Designing a minibinder for a bacterial DUF192 domain-containing protein

A leucine in the greasy loop at the start of the target chain stands out at this site, where it meets side chains from two helices of a 93-residue minibinder. The target is a DUF192 domain-containing protein from bacteria.

Target sequence: MLLVLFLQLEKIEINNKILYVEIADNDQKRTLGLMFRKYLPDSMGMLFIFDSSGIYPFWMKNTYIPLSIAFIDENYKIIDIFDLEPLDETSIFPLKKFRYALEVNRNWFKRNNIKVGDKVKFLFLK

Starting design: DKRIEVVRKEIAEMEEKIEKGEIKDEEALKYLKEELEEAKKFLKEAENGSKEGLIKAIVYLQLIILYLIGEGKGVEEQIKLIKEFNSLKEELQ

In silico complex, binder last:
């Protein structure tokens, strides 16, 4: 099983915590996500970037790492947070439009006191 | 193939780092040894003429590099190495 051939790594900041994120900004990268990965460092995550605000489904098909996901609107505000069960092929549809999604290790948001309403700073956009 | 030699050399450097005992987390060490074995397996395929083998070896090597970035050790150097290997994979396609 092959991983994404182009690995883009950037920095973001939430609640004074730095996170290194792999960027998923095209259909291929977003579909692959963190599938088949066995390990995710706790200071890392994956940032999904969509071309426009919308409602996009997420699932844990072929995904072994216990994750949490934050949905982020085009104003960089976290609008929903969910825990994702490994290998669960049930699609999650957030009720609000979002532009970005951030996957991290399970409970990372809780451990860092990150909640719905918090802002995400994309350190690579300026 | 000079590209195979670059990958072989980097895999050998990562193996040395893992063997030095600098990684104390037993779960992380088990993970890194597994990824290293996959990288070495596919390097052998590349040495036998498989272009796909070389791409796979680089992919597994990049997973080890991501671990090092997550540890905060030589982050800027490791990010440069990720980019170098992205370019190499692109050339091989």

All structures and binding changes here come from computer prediction, not laboratory measurement.

The leucine is target Leu7, in the loop running from Leu2. The site also includes target Leu9, Tyr20, Glu22 and Met44 in strands, and Arg37, Lys38, Tyr39, Pro41 and Ser43 in a second loop. All mutations are in the binder. Each mutant is made from, and compared with, the best design so far.

Mutant 1. What does p.Val6Ile + p.Lys17Ile + p.Gln78Arg do, given that none of these positions in helices 1 and 4 keeps steady contact with the target? Result: The mutant is predicted to bind more weakly, and the starting design stays. The new side chains make no steady contact either. Binder Ile82 loses target Leu7 while other contacts form, so the effect is probably indirect.

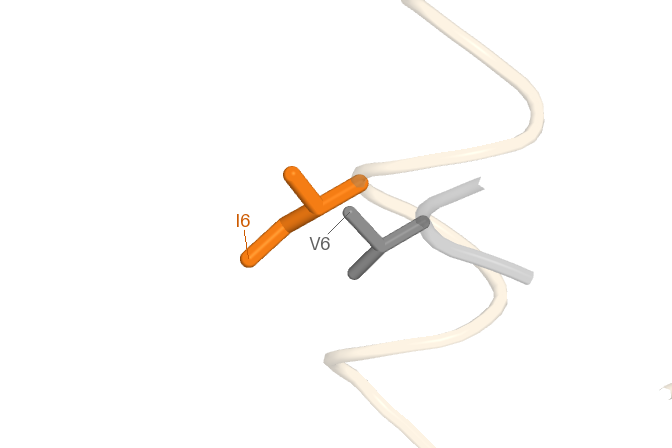
The site of p.Val6Ile, with no target residue close enough to draw; close-ups show the old side chain in gray, the new one in orange and target residues in blue. Throughout, dashed lines are the polar contacts of just the one model drawn; the text goes by what most predictions agree on, which may be fewer bonds.

Mutant 2. Binder Glu35 grazes target Lys38, and Gln62 in helix 3 rests against target Leu7. How does p.Glu35Met + p.Gln62Asn fare? Result: Predicted binding is far weaker. Met35 has no steady partner. Asn62 still reaches Leu7, but binder Asn86 stops packing against it, suggesting that the shorter amide may disturb the fit around this leucine.

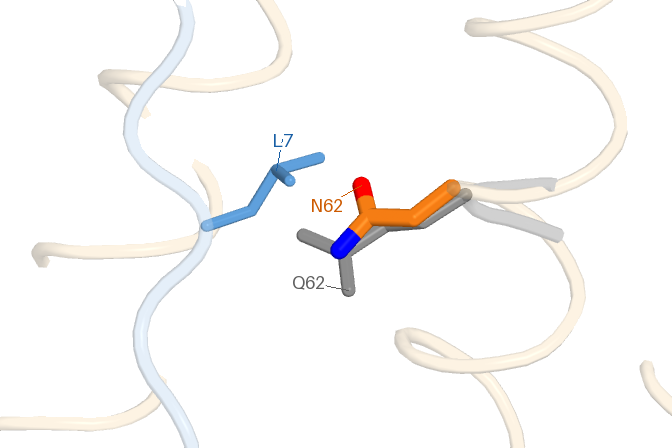
p.Gln62Asn beside target Leu7.

Mutant 3. Binder Glu34 and Glu35 in helix 2 only brush target Lys38, and Val59 in helix 3 has no steady contact. What follows from p.Glu34Ser + p.Glu35Asn + p.Val59Ile? Result: This design is expected to bind more weakly. Ile59 gains target Leu3, but Ser34 and Asn35 make no steady contact. Removing negative charge near a lysine may cost more than the added packing returns.

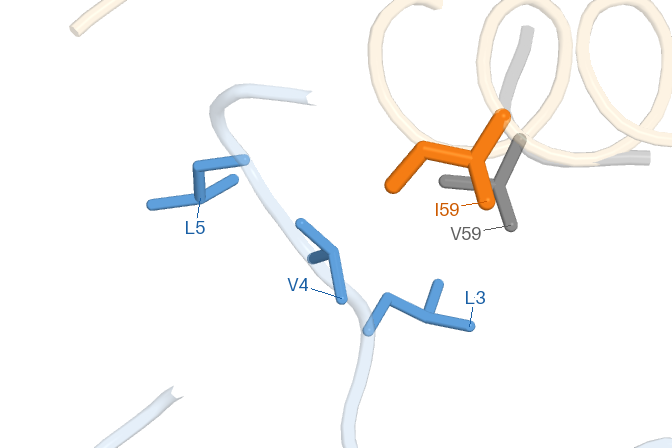
p.Val59Ile with target Leu3, Val4 and Leu5.

Mutant 4. Binder Tyr31 in helix 2 lies against target Lys38 and Tyr39, while Lys89 in helix 4 hydrogen-bonds to the backbone of target Leu5. What about p.Tyr31Arg + p.Lys89Leu? Result: Much weaker binding is predicted. Arg31 keeps both neighbours and adds a hydrogen bond to the Lys38 backbone. Leu89 meets target Val4, but its side chain cannot donate a hydrogen bond. That loss, or placing arginine beside a positively charged loop, could be responsible.

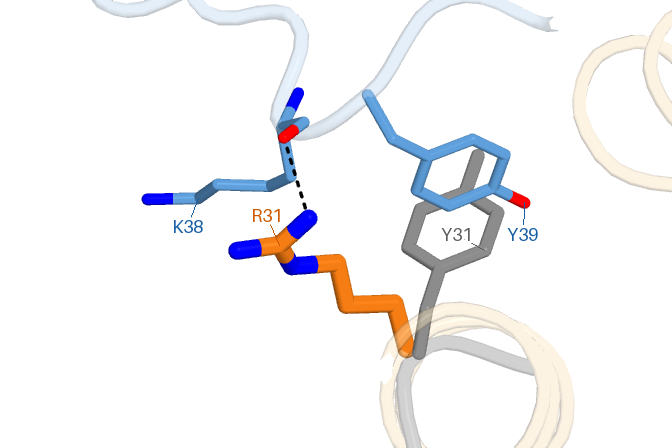
p.Tyr31Arg against target Lys38 and Tyr39.

Mutant 5. Binder Leu66 in helix 3 nestles among target Leu7, Leu9 and Met44; Glu34 grazes target Lys38, and the terminal Gln93 has no steady partner. What happens with p.Glu34Ile + p.Leu66Phe + p.Gln93Asn? Result: The mutant is predicted to bind far more weakly. It cannot be placed reliably on the target, so its contacts are unknown. A rigid ring may fit poorly in the space leucine fills.

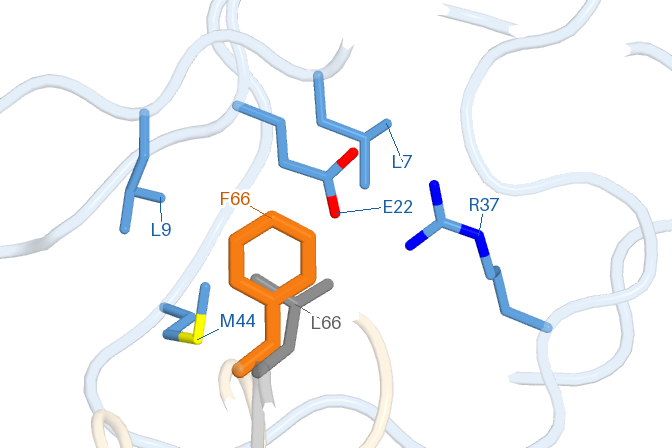
p.Leu66Phe among target Leu7, Leu9, Glu22, Arg37 and Met44.

Mutant 6. How does p.Tyr31Gln + p.Glu34Ser + p.Leu66Tyr compare, altering both binder residues beside target Lys38 and the leucine touching target Leu7, Leu9 and Met44? Result: Predicted binding weakens greatly. The binder shifts, and Gln31 only skims Lys38. Tyr66 hydrogen-bonds to target Arg37 and meets Phe6, Tyr39, Pro41 and Met44, but leaves both leucines. The bulky, polar-tipped ring seems to force a different fit.

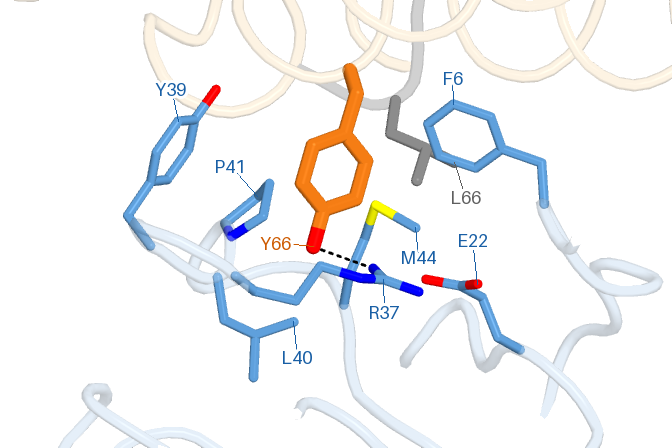
p.Leu66Tyr with target Phe6, Arg37, Tyr39, Pro41 and Met44.

Mutant 7. Binder Asn86 in helix 4 touches target Phe6 and Leu7 and hydrogen-bonds to the Leu7 backbone; Ile55 has no steady contact. What does p.Ile55Leu + p.Asn86Tyr bring? Result: It is expected to bind much more weakly, with no dependable placement on the target. Tyrosine is probably too long to reproduce the small amide's bond to the backbone.

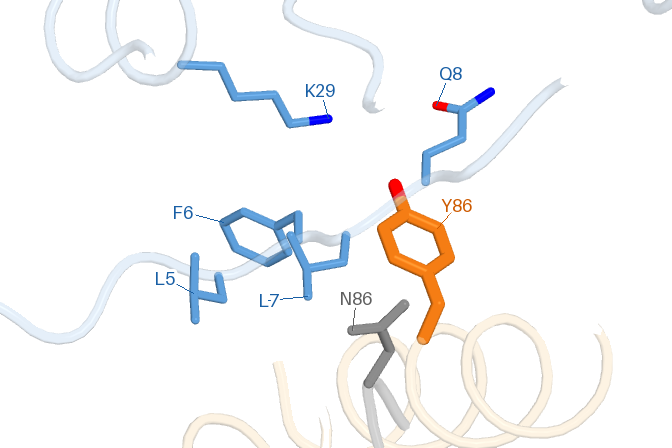
p.Asn86Tyr near target Leu5, Phe6, Leu7 and Gln8.

Mutant 8. Binder Ile82 in helix 4 leans on target Leu7, while Gln93 has no steady partner. What is the effect of p.Ile82Met + p.Gln93Tyr? Result: Binding is predicted to be far weaker. Met82 retains Leu7, Tyr93 finds no lasting contact, and binder Glu90 picks up target Phe6. These contacts do not explain the drop.

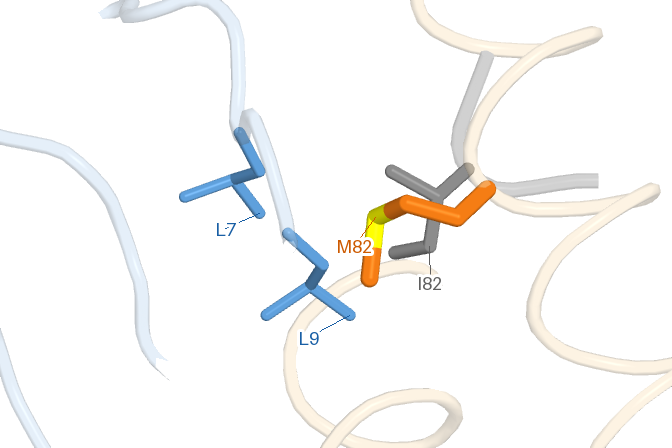
p.Ile82Met beside target Leu7 and Leu9.

Mutant 9. Binder Glu34 lightly touches target Lys38, and Lys56 in helix 3 makes no steady contact. Where does p.Glu34Leu + p.Lys56Arg lead? Result: The prediction is much weaker binding. Arg56 reaches target Met1, at the presumably mobile chain end, while Leu34 has no steady partner. As in mutant 3, the lost negative charge may matter.

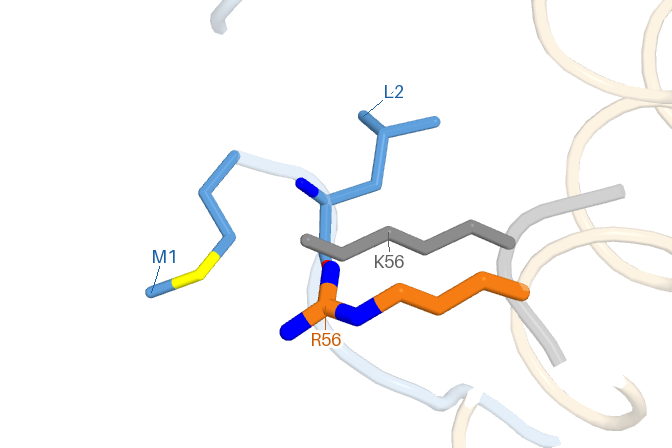
p.Lys56Arg near target Met1 and Leu2.

Mutant 10. Binder Ile69 in helix 3 covers target Leu9 and Met44, and Lys89 bonds to the target's Leu5 backbone. How does p.Ile69Val + p.Lys89Leu do? Result: This mutant is predicted to bind far more weakly. The shorter Val69 touches Leu9 and target Tyr20 but misses Met44. Leu89 trades the hydrogen bond for packing on target Val4 and Phe6. Either loss could contribute.

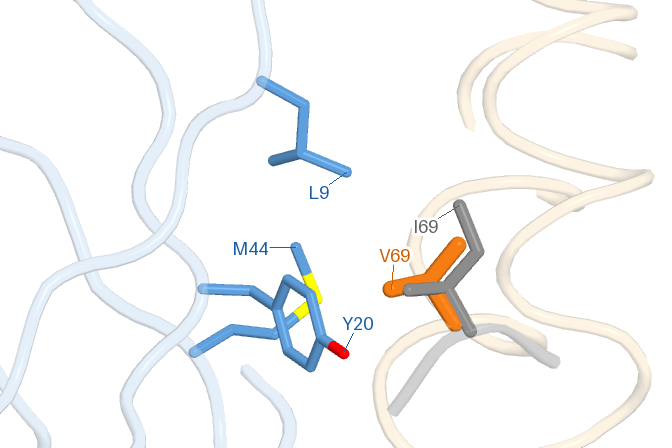
p.Ile69Val with target Leu9, Tyr20 and Met44.

Mutant 11. Binder Tyr31 contacts target Lys38 and Tyr39, Gln62 contacts target Leu7, and Lys89 bonds to the target's Leu5 backbone. What comes of p.Tyr31Leu + p.Gln62Phe + p.Lys89Arg? Result: Far weaker binding is expected, and the modelled arrangement is too uncertain to read. Phenylalanine might crowd Leu7, but no single mutation can be blamed.

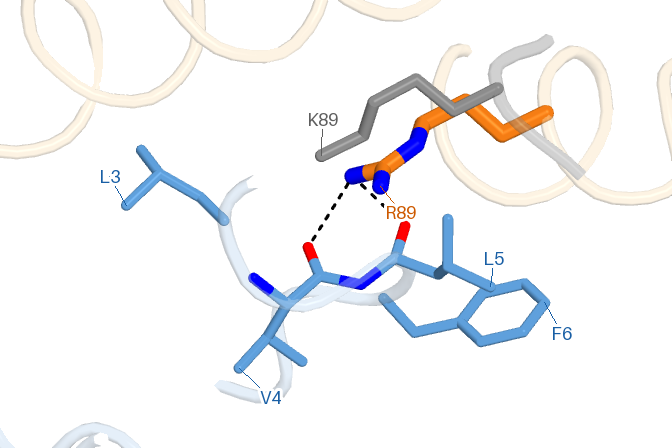
p.Lys89Arg alongside target Leu3, Val4, Leu5 and Phe6.

Mutant 12. Binder Asn86 and Lys89 hydrogen-bond to the target backbone at Leu7 and Leu5, respectively. What does p.Asn86Asp + p.Lys89Arg change? Result: The design is predicted to bind much more weakly. Arg89 preserves the Leu5 bond, whereas Asp86 still touches Leu7 but loses its hydrogen bond and target Phe6. Aspartate has asparagine's shape without its hydrogen-bond donor, a plausible cause.

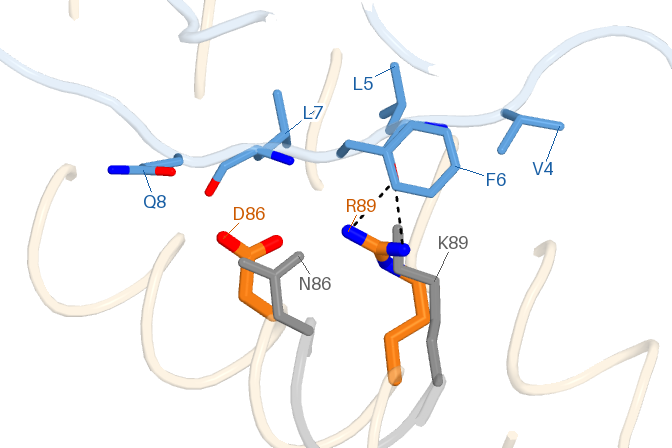
p.Asn86Asp + p.Lys89Arg along target Val4, Leu5, Phe6, Leu7 and Gln8.

Mutant 13. Binder Tyr31 and, faintly, Glu34 touch target Lys38; Tyr31 also meets target Tyr39, and Gln62 meets target Leu7. How does p.Tyr31Phe + p.Glu34Tyr + p.Gln62Lys perform? Result: Predicted binding falls sharply, and no trustworthy arrangement emerges. Placing a charge against Leu7 or removing one near Lys38 could each be costly. The starting design remains the best design so far.

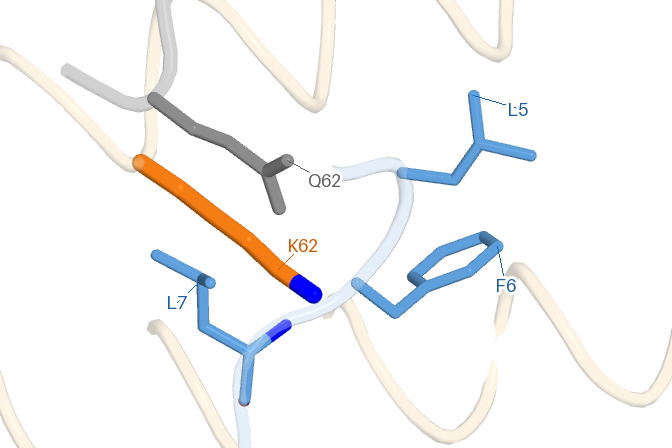
p.Gln62Lys near target Leu5, Phe6 and Leu7.

Mutant 14. The backbone of binder Gly70 in helix 3 hydrogen-bonds to target Ser43, while Lys17 and Glu90 have no steady contacts. What does p.Lys17Ile + p.Gly70Ala + p.Glu90Lys do? Result: The mutant is predicted to bind more tightly, and all three mutations carry forward. Ala70 gives up the Ser43 bond and sets its methyl against target Pro41 and Met44. Lys90 reaches target Phe6, while Ile17 remains out of contact. Binder Glu27, Leu66 and Tyr67 gain target Tyr39, Glu22 and Pro41, respectively. Added nonpolar packing probably helps, though the credit cannot be divided.

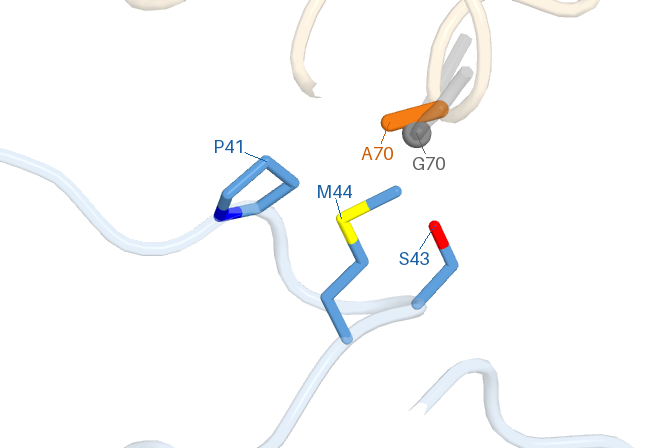
p.Gly70Ala with target Pro41, Ser43 and Met44.

Mutant 15. Binder Ile69 now touches target Leu9, Tyr20 and Met44, and Ala70 touches target Pro41 and Met44. What follows from p.Ile69Thr + p.Ala70Gly? Result: Much weaker binding is predicted. Gly70 restores the Ser43 bond and Thr69 keeps Leu9 and Tyr20, but neither packs against Met44. Binder Leu66 also loses target Leu7. Covering this hydrophobic patch appears to be worth more than the hydrogen bond.

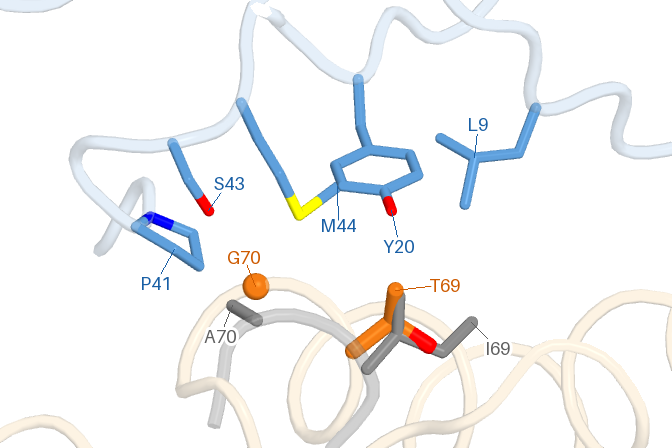
p.Ile69Thr + p.Ala70Gly near target Leu9, Tyr20, Pro41, Ser43 and Met44.

Mutant 16. Binder Leu66 contacts target Leu7, Leu9, Glu22 and Met44; Asn86 holds target Phe6 and Leu7; Gln93 now touches target Val4. How does p.Leu66Phe + p.Asn86Thr + p.Gln93Lys fare? Result: It is expected to bind far more weakly. The binder moves, Phe66 keeps its hydrophobic partners but loses Glu22, and neither Thr86 nor Lys93 makes steady contact. The larger ring and the missing bond to the Leu7 backbone are both suspects.

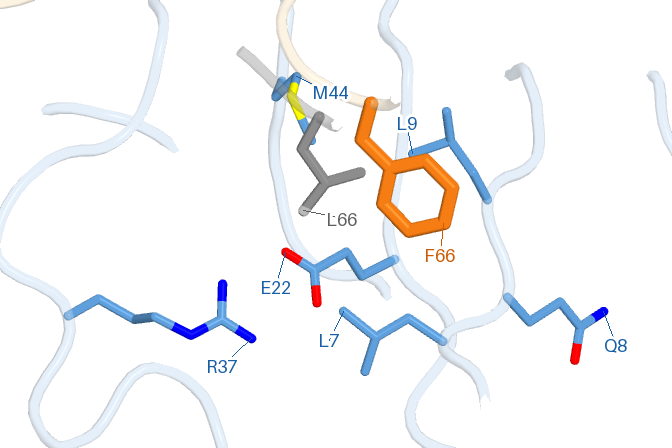
p.Leu66Phe among target Leu7, Leu9, Glu22, Arg37 and Met44.

Mutant 17. In helix 3, binder Val59 just brushes target Leu3, and Ile64 has no steady contact. What happens with p.Val59Met + p.Ile64Val? Result: Predicted binding is tighter, and this becomes the best design so far. Met59 only grazes target Leu2 and Leu3, Val64 stays out of contact, and binder Lys89 gains target Phe6. Flexible methionine may suit the greasy loop, but such light contacts explain little.

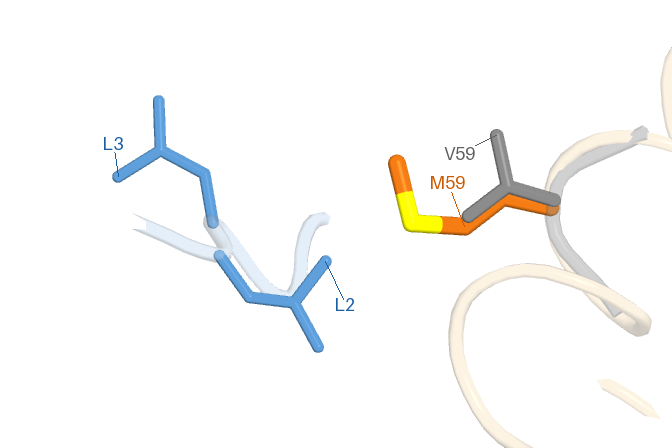
p.Val59Met near target Leu2 and Leu3.

Mutant 18. Binder Ala70 sits against target Pro41 and Met44, while Lys89 touches target Val4 and Phe6 and bonds to the Leu5 backbone. What about p.Ala70Asn + p.Lys89Leu? Result: The mutant is predicted to bind much more weakly. Asn70 hydrogen-bonds to target Ser43 but leaves Met44, and Leu89 keeps the packing without the backbone bond. Binder Ile69 and Ile82 both lose target Leu9. Each mutation seems to offer the wrong chemistry for its surroundings.

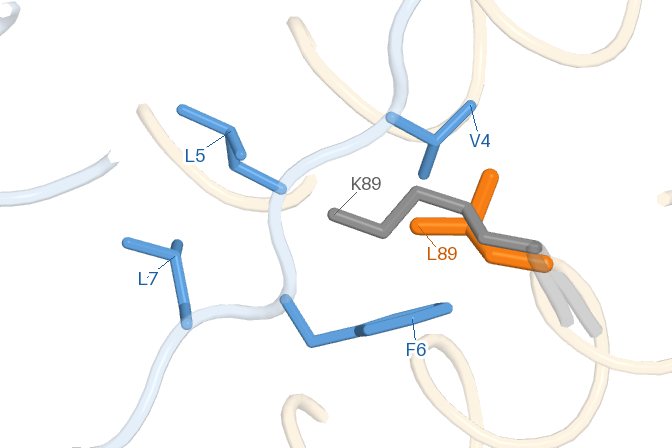
p.Lys89Leu beside target Val4, Leu5, Phe6 and Leu7.

Mutant 19. Binder Ile69 and Ala70 share target Met44, with Ile69 also on target Leu9 and Tyr20 and Ala70 on target Pro41. What does p.Ile69Val + p.Ala70Ser do? Result: Far weaker binding is predicted. Ser70 keeps both partners and adds a backbone hydrogen bond to target Ser43. Val69 again misses Met44, and binder Asn86 stops packing against target Leu7. Shortening position 69 or putting a hydroxyl on the hydrophobic patch could account for it.

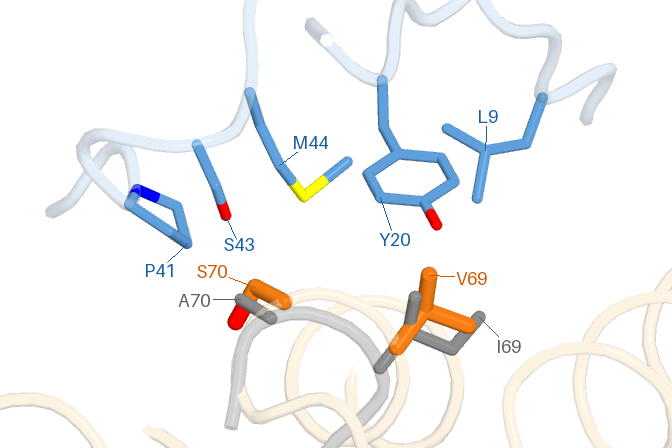
p.Ile69Val + p.Ala70Ser with target Leu9, Tyr20, Pro41, Ser43 and Met44.

The best design overall is mutant 17, which differs from the start by p.Lys17Ile + p.Val59Met + p.Ile64Val + p.Gly70Ala + p.Glu90Lys. It is predicted to bind far more tightly than the starting design, with a confidently modelled interface.

Final design: DKRIEVVRKEIAEMEEIIEKGEIKDEEALKYLKEELEEAKKFLKEAENGSKEGLIKAIMYLQLVILYLIAEGKGVEEQIKLIKEFNSLKKELQ

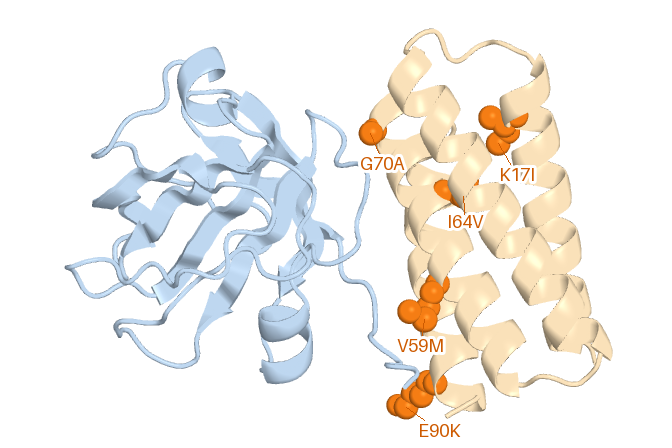
The final complex, with the target in pale blue, the binder in pale orange and side chains that differ from the start as orange spheres.

What does this target want from a binder? Every mutant combines mutations, so preferences at single positions are inferences. The predictions favor a close-fitting nonpolar surface over target Leu7, Leu9, Pro41 and Met44, built from binder Leu66, Ile69, Ala70 and Ile82, with Gln62 beside Leu7. They also favor hydrogen-bond donors facing the backbone of the target's first loop, binder Asn86 for Leu7 and Lys89 for Leu5. Binder Lys90 lies on target Phe6, and Met59 sits lightly near the chain's start. At the second loop, they favor binder Tyr31 and Tyr67 against target Tyr39, with Glu34 and Glu35 kept near target Lys38.

The predictions argue against aromatic rings at binder position 66, shorter side chains at 69, polar ones at 70, leucine at 89, and replacing Tyr31, Gln62 or Asn86. A new hydrogen bond to target Ser43 does not appear to repay lost packing on Met44.